Designing a minibinder against D,D-heptose 1,7-bisphosphate phosphatase

This site on D,D-heptose 1,7-bisphosphate phosphatase posed an awkward chemical problem. It consisted mostly of loops, with tyrosines and glycines interspersed among charged residues, so a binder had to cover aromatic rings and exposed backbone without leaving polar groups unpartnered. All structures and outcomes below came from computational prediction and may not match real binding.

Target sequence: MKKIIFLDRDGVINVDHNYVYKIEDFEFEKNVIPGLKILEQNGFHFIIITNQSGIGRGYYAEKDFWNFNNHVEKELKKNGIEILKTYFSPYHPEGIGKYKKTSNCRKPAPGMLEQAEKDFEIDNANSWMIGDKWADVKCGKNFGIRSILVKTGKGGSDEKHKTDVEYIAEDLLDAAKFIVQK

Starting 64-residue binder: QEELSEEEFLDKFREPLRIFLENLLEMAESGDPEVFSPENFFKAFKAFIDQVLEILGLGSPDDQ

The predicted pose of the binder on its target:
Amino acid sequence: MKKIIFLDRDGVINVDHNYVYKIEDFEFEKNVIPGLKILEQNGFHFIIITNQSGIGRGYYAEKDFWNFNNHVEKELKKNGIEILKTYFSPYHPEGIGKYKKTSNCRKPAPGMLEQAEKDFEIDNANSWMIGDKWADVKCGKNFGIRSILVKTGKGGSDEKHKTDVEYIAEDLLDAAKFIVQK
Amino acid sequence: QEELSEEEFLDKFREPLRIFLENLLEMAESGDPEVFSPENFFKAFKAFIDQVLEILGLGSPDDQ
Repeated sequence: MKKIIFLDRDGVINVDHNYVYKIEDFEFEKNVIPGLKILEQNGFHFIIITNQSGIGRGYYAEKDFWNFNNHVEKELKKNGIEILKTYFSPYHPEGIGKYKKTSNCRKPAPGMLEQAEKDFEIDNANSWMIGDKWADVKCGKNFGIRSILVKTGKGGSDEKHKTDVEYIAEDLLDAAKFIVQK
Repeated sequence: QEELSEEEFLDKFREPLRIFLENLLEMAESGDPEVFSPENFFKAFKAFIDQVLEILGLGSPDDQ
């Protein structure tokens, strides 16, 4: 079984520019590489779990998402960090056509984590959800793993999803230090 | 505040236009009038306008 860090992407790994999809707009968030290196060195594997409602709302296409996301994964790999798999939800209640729905895969619903559990043997007791929104924390809680909120990105601005959290970290490095001390 | 040259605006405009036209084409190719509907056209058009306004410095897309 694998110890997994489930990572939100925008505002956690890369700077959140709202509906970011262009490679030229990519930049790492604060302390991402040092934080992920500590976690990797302590036996954690990484999975990206990201809401991408910009697809369903018509701001970019799935191909644009994958073009950007592949670049994110490539930049992480240059720094010795492997992503096992990326899961995304393009859906939104106000989505266009096939994307109009309330989906179990859209955080805070746990559907993407549930799919990851089917794809990998996950050590839930030693796995974590890290995100910049309360929806990420609630997603981890709904799935049954511990969660950390980082103050980067949206910094928990989505108060309507506020819930219990294991720790509120300044950035991914602070989160990593907390996790490895447990 | 940067003012965009005509060439810079046209370059930035190309991507929102491509995305809008691709959304319309996908709806039309579905063959389903519930997919290619006034509601879905308006949603795609609104997304396009939001991005144009952002390029002009006049607003931002909804940040959900």

The binder presented two helices and a C-terminal tail to the target. Each trial mutated the binder and was compared with the baseline, the best design up to that point.

Trial 1, N40L, was predicted to weaken binding greatly. The binder's Asn40, in helix 2, had rested against target Ile96 and hydrogen bonded to the backbone of Gly97. Leucine is similar in size but cannot make that bond, a plausible reason why no reliable bound arrangement emerged.

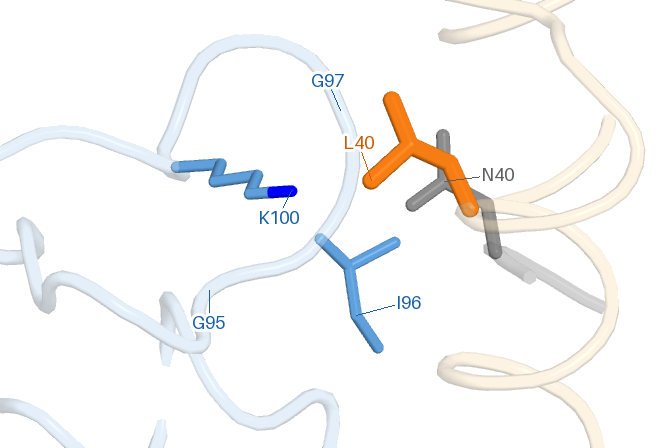
N40L is shown with the old side chain in gray, the new one in orange, and target Gly95, Ile96, Gly97 and Lys100 in blue. Throughout, dashed lines are the polar contacts of just the one model drawn; the discussion ignores those that don't recur across predictions.

Trial 2 combined N40K and A47Y, and the modelled interaction got much weaker, with no dependable placement of the binder. Lysine removed the same amide, while tyrosine added bulk in helix 2 where Ala47 had sat against target Gly58 and Tyr59. Either could have been responsible.

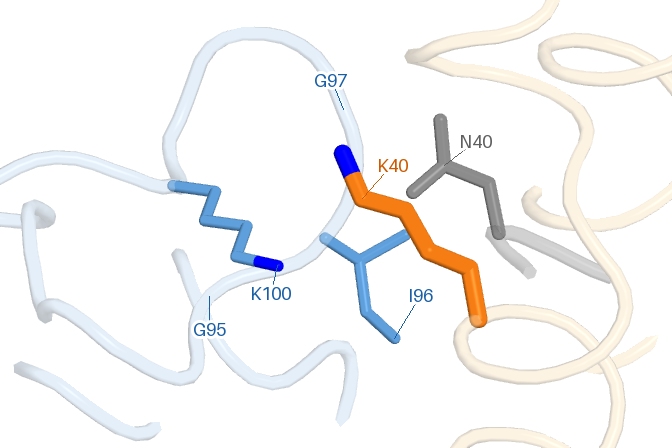
N40K is shown near target Gly95, Ile96, Gly97 and Lys100.

In trial 3, Q64N left predicted binding essentially unchanged. The shorter amide at the tail's tip kept the hydrogen bond to target Arg106, and losing a backbone hydrogen bond to target Ser53 had no evident cost.

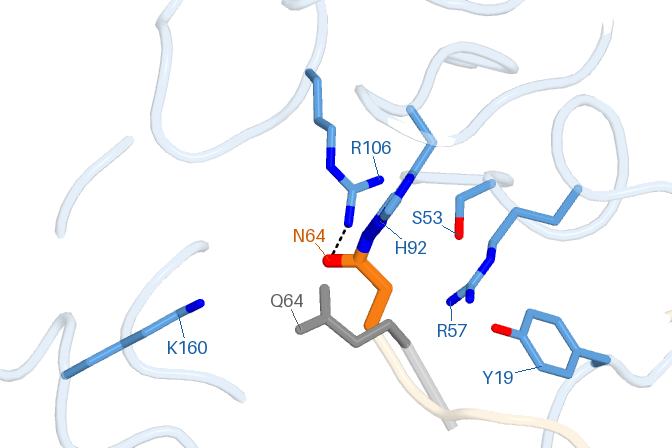
Q64N is shown with target Tyr19, Ser53, Arg57 and Arg106.

Trial 4 paired P61L with Q64D and was predicted to strengthen binding. Like proline, the binder's Leu61 lay against target Tyr19 and Tyr59. Its new Asp64 formed salt bridges with target Arg106 and Lys133, hydrogen bonded to Ser53, and used its backbone to bond to Tyr19 and Arg106. The neighboring tail residues gained backbone hydrogen bonds too. An acid seemed well suited to this basic pocket, although leucine may have contributed. Both mutations entered the baseline.

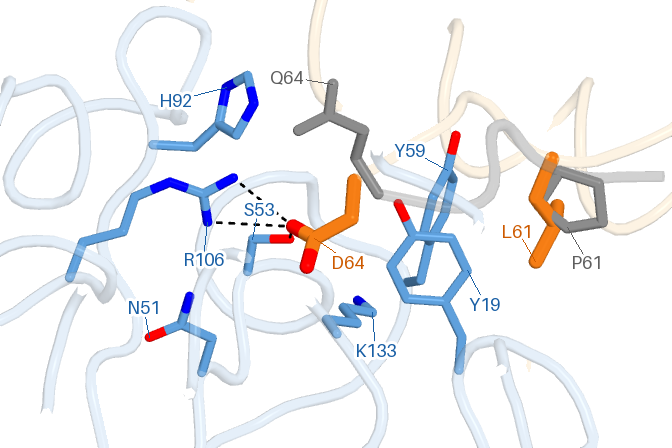
Q64D and P61L are shown with target Tyr19, Ser53, Tyr59, Arg106 and Lys133.

D50E, in trial 5, made little difference to the modelled interaction. The longer acid in helix 2 still hydrogen bonded to target Tyr59. The tail lost a backbone bond to that tyrosine and its salt bridge to target Lys133, so not every drawn contact was decisive.

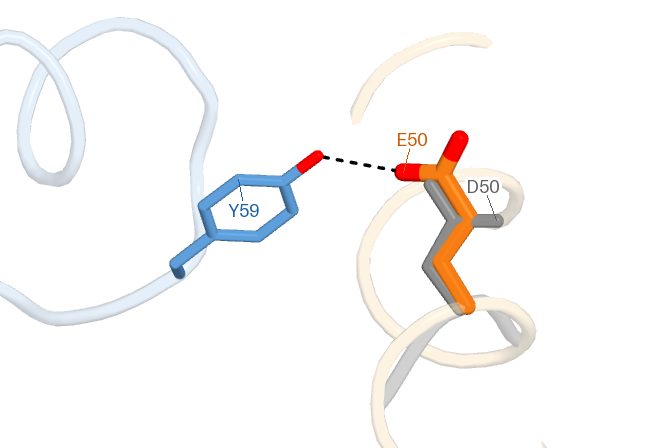
D50E is shown beside target Tyr59.

With A47V and L61S in trial 6, predicted binding weakened sharply, and the complex could not be modelled with confidence. Branched valine may have crowded target Gly58 and Tyr59, while serine gave up leucine's hydrophobic surface against Tyr19 and Tyr59. Their effects could not be separated.

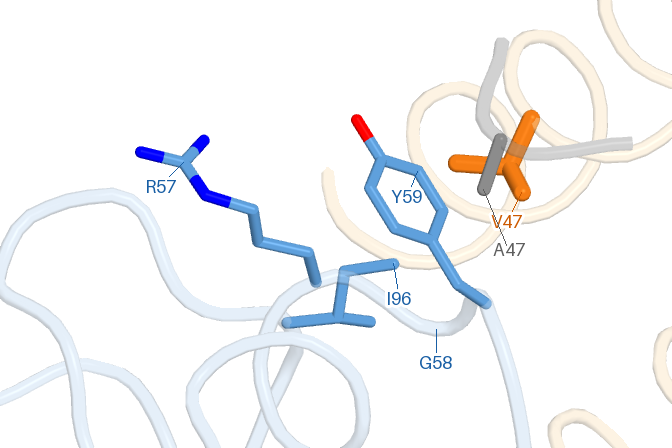
A47V is shown with target Arg57, Gly58, Tyr59 and Ile96.

Trial 7 introduced K12R in helix 1 and P38A in helix 2, and the modelled interaction stayed about level. Neither position touched the target consistently before or after, which probably explained the tolerance.

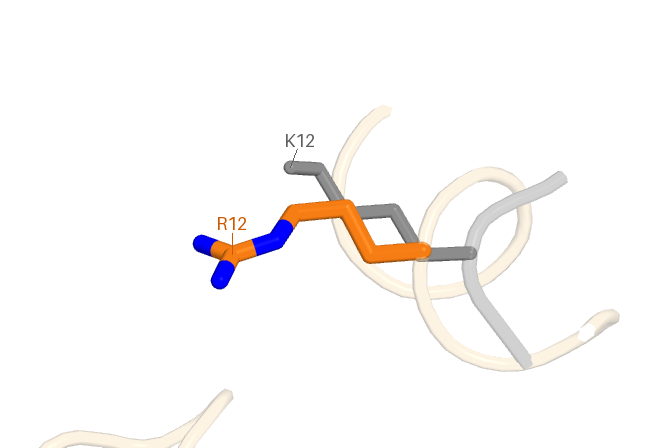
K12R is shown with no target residue close enough to draw.

Trial 8, D50A, also had no appreciable effect on predicted binding. Alanine lost the hydrogen bond to target Tyr59 and made no lasting contact in its place. Together with D50E, this suggested that the bond was dispensable.

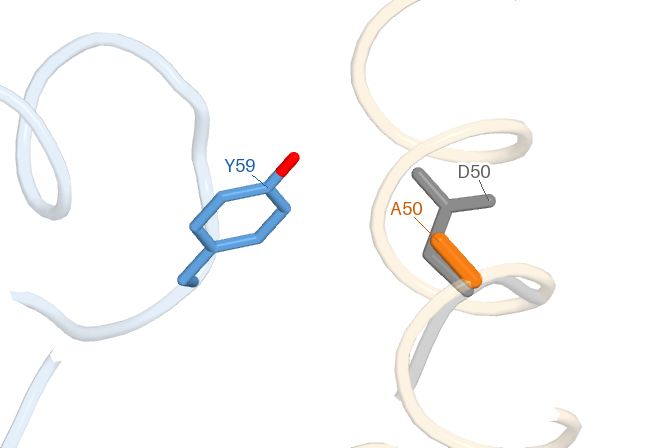
D50A is shown beside target Tyr59.

In trial 9, D64E made the modelled interaction stronger. The binder's Glu64 kept the salt bridge to target Lys133 and the backbone bonds to Tyr19 and Arg106, and now also leaned against Tyr19. The extra methylene may have improved the fit, but the contacts only partly explained the gain: the Ser53 bond and Arg106 salt bridge disappeared, and the acid approached target Asp16. Glu64 was carried forward.

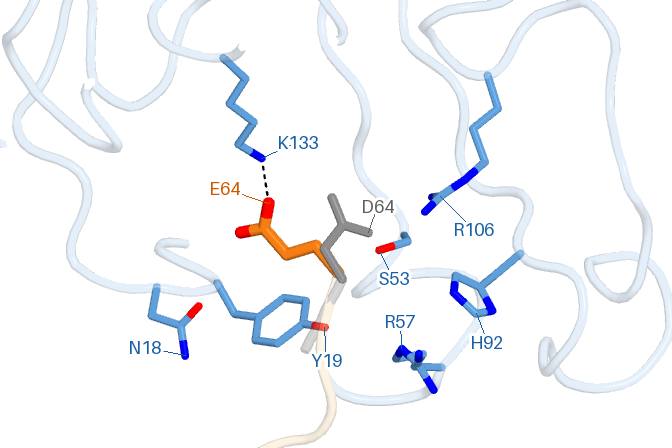
D64E is shown with target Tyr19, Ser53, Arg106 and Lys133.

Trial 10 made two mutations in helix 1, E15D and M27L, which were predicted to strengthen binding. The binder's Glu15 had touched target Lys22 while sitting near the like charge of target Asp64. The shorter Asp15 avoided that acid, formed a salt bridge with Lys22 and touched Tyr21. Leu27 reached target Ile96, where methionine had made no regular contact, and binder Asn23 gained a hydrogen bond to the backbone of target Gly58. Either mutation could have helped, and both joined the baseline.

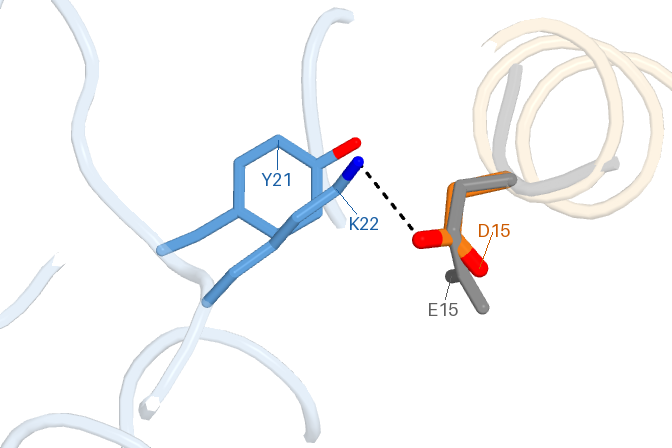
E15D is shown with target Tyr21 and Lys22.

Trial 11, D62N with E64F, weakened the modelled interaction. The binder's Asp62 had formed a salt bridge with target Arg57 and backbone bonds to Tyr19 and Tyr59, whereas asparagine bonded only to target Asn18. Phe64 lost the Lys133 salt bridge and made just a backbone bond to Arg57, and binder Asp63 lost its backbone bonds. Removing both charges apparently unsettled the tail.

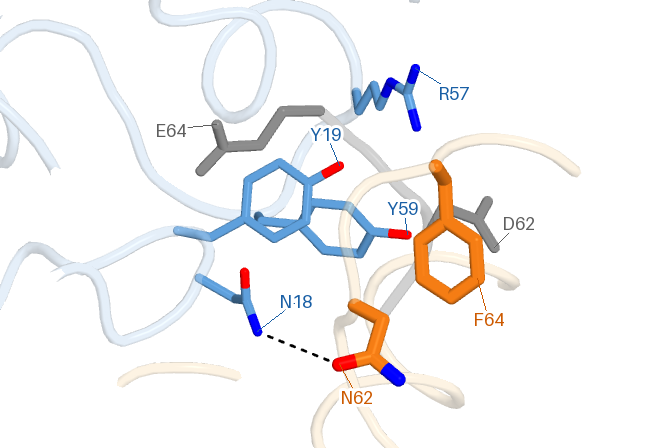
E64F and D62N are shown with target Asn18, Tyr19, Arg57 and Tyr59, with the old binder overlaid on the new pose.

A47S, in trial 12, left predicted binding much as it was. Serine stayed against target Gly58 and Tyr59 and added a hydrogen bond to the backbone of Arg57. There was evidently room for a hydroxyl, though no net benefit.

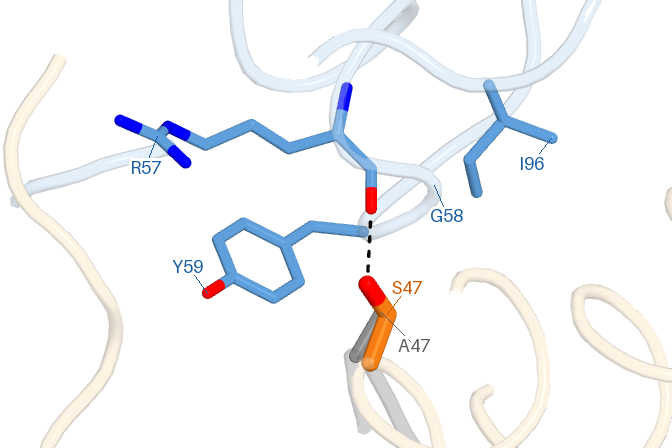
A47S is shown with target Arg57, Gly58, Tyr59 and Ile96.

For L27Y and A47H in trial 13, the modelled interaction got far weaker, and no trustworthy complex was obtained. Both put rings where smaller side chains had met the target, at Ile96 and at Gly58 and Tyr59 respectively. Crowding at binder position 47 would fit this trial and the tyrosine and valine results, but each of those substitutions came with another mutation.

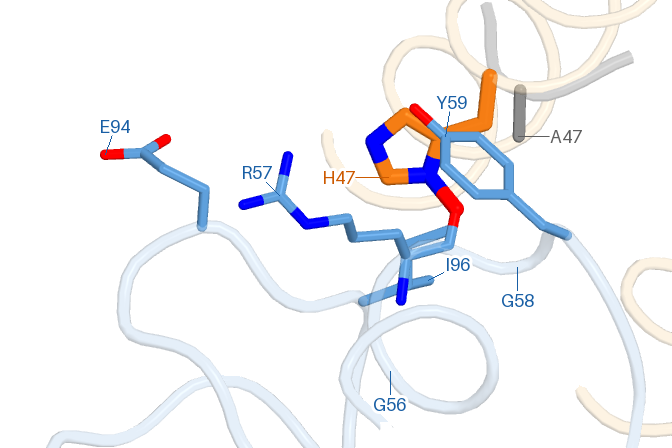
A47H is shown with target Arg57, Gly58, Tyr59 and Ile96.

Trial 14 combined R18K and E39I and was predicted to weaken binding. In helix 1, Lys18 lost arginine's salt bridge to target Asp64 while remaining near the like charge of target Lys63. In helix 2, Ile39 lost glutamate's salt bridge to target Lys100 and found no replacement contact. Either loss might have accounted for the decline.

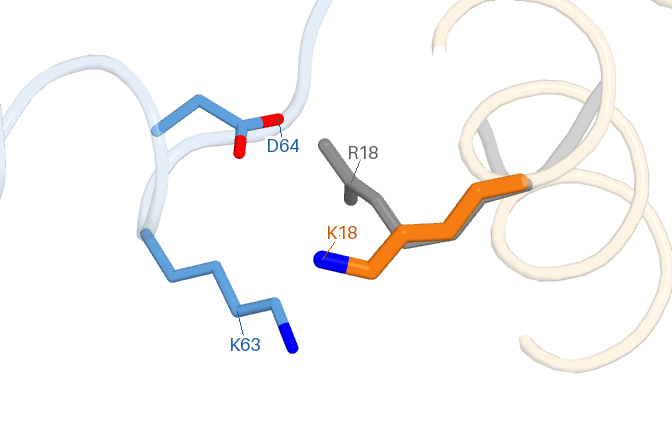
R18K is shown with target Lys63 and Asp64.

In trial 15, D62P with E64D produced no clear change in predicted binding. Proline gave up the salt bridge to target Arg57 but kept a backbone bond to Tyr19 and lay against Tyr59. The binder's Asp64 paired with target Arg106 and Lys133 and bonded to Ser53. A charge at binder position 62 therefore seemed optional in this combination, and the baseline stood.

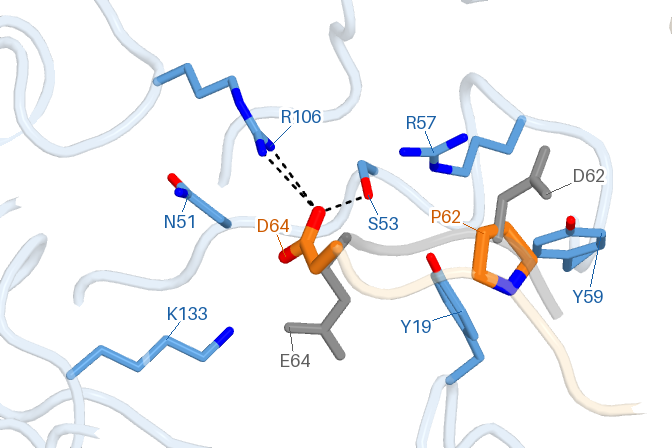
E64D and D62P are shown with target Tyr19, Ser53, Arg57, Tyr59, Arg106 and Lys133.

With E64S alone in trial 16, the modelled interaction got weaker. Serine kept only a backbone bond to target Tyr19, losing the Lys133 salt bridge, the Arg106 bond and the packing against the tyrosine. The adjacent tail residues also loosened their contact with target Arg57. This isolated the value of glutamate, probably a matter of both charge and reach.

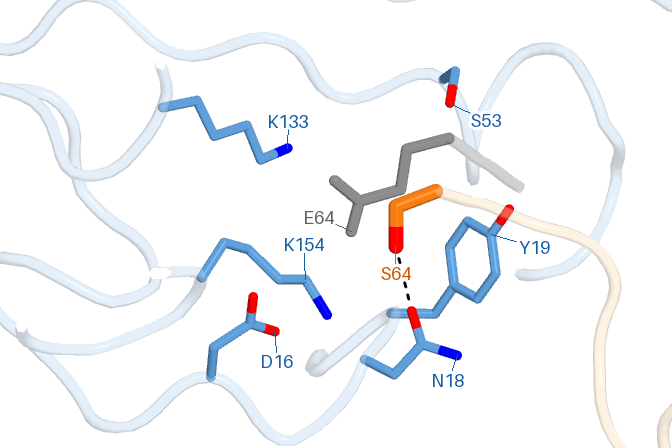
E64S is shown with target Asp16, Tyr19, Ser53 and Lys133.

Trial 17, D15V with E39R, was predicted to weaken binding. Val15 still touched target Tyr21 but lost the salt bridge to Lys22, and Arg39 replaced attraction to target Lys100 with a nearby like charge. Both mutations removed an acid facing a lysine, so neither could be singled out.

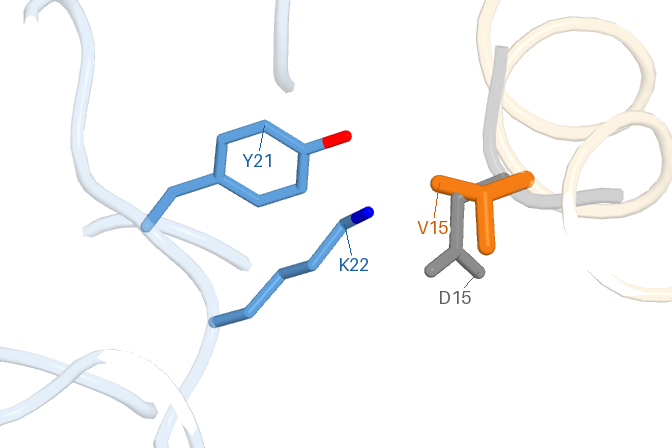
D15V is shown with target Tyr21 and Lys22.

The best design overall was the baseline from trial 10, carrying E15D, M27L, P61L and Q64E. It had a confidently modelled interface and was predicted to bind much more strongly than the starting design.

Final binder: QEELSEEEFLDKFRDPLRIFLENLLELAESGDPEVFSPENFFKAFKAFIDQVLEILGLGSLDDE

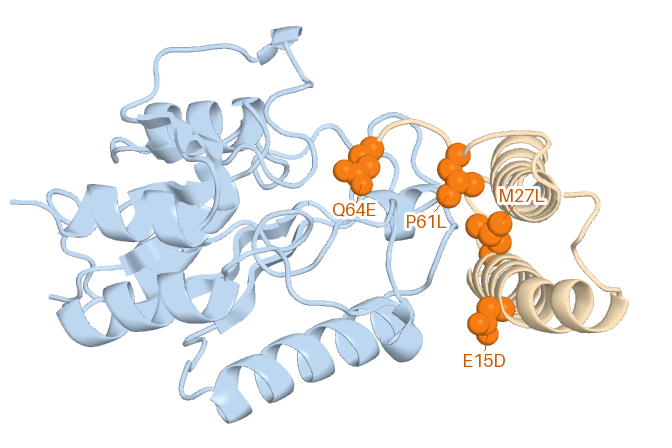
The whole final complex is shown with the target in pale blue, the binder in pale orange, and side chains that differ from the start as orange spheres.

The predictions favored an acidic tail tip, preferably glutamate at binder position 64, reaching target Lys133 while the tail's backbone bonded to Tyr19, Arg57 and Arg106. They also favored asparagine at binder position 40, against target Ile96 and the Gly97 backbone, and a small residue, alanine or serine, at position 47 beside target Gly58 and Tyr59.

With support only from paired mutations, they favored binder Asp15, Arg18 and Glu39 opposite target Lys22, Asp64 and Lys100, and leucines at binder positions 27 and 61 covering target Ile96 and the Tyr19 and Tyr59 rings. Binder Ile19 also lay against the target's tyrosines, but was never varied. Binder positions 12, 38 and 50 appeared tolerant. The models argued against replacing the binder's Asn40 with leucine, putting serine at the tail tip and, less certainly, adding bulk at position 47 or removing the acids that faced the target's lysines.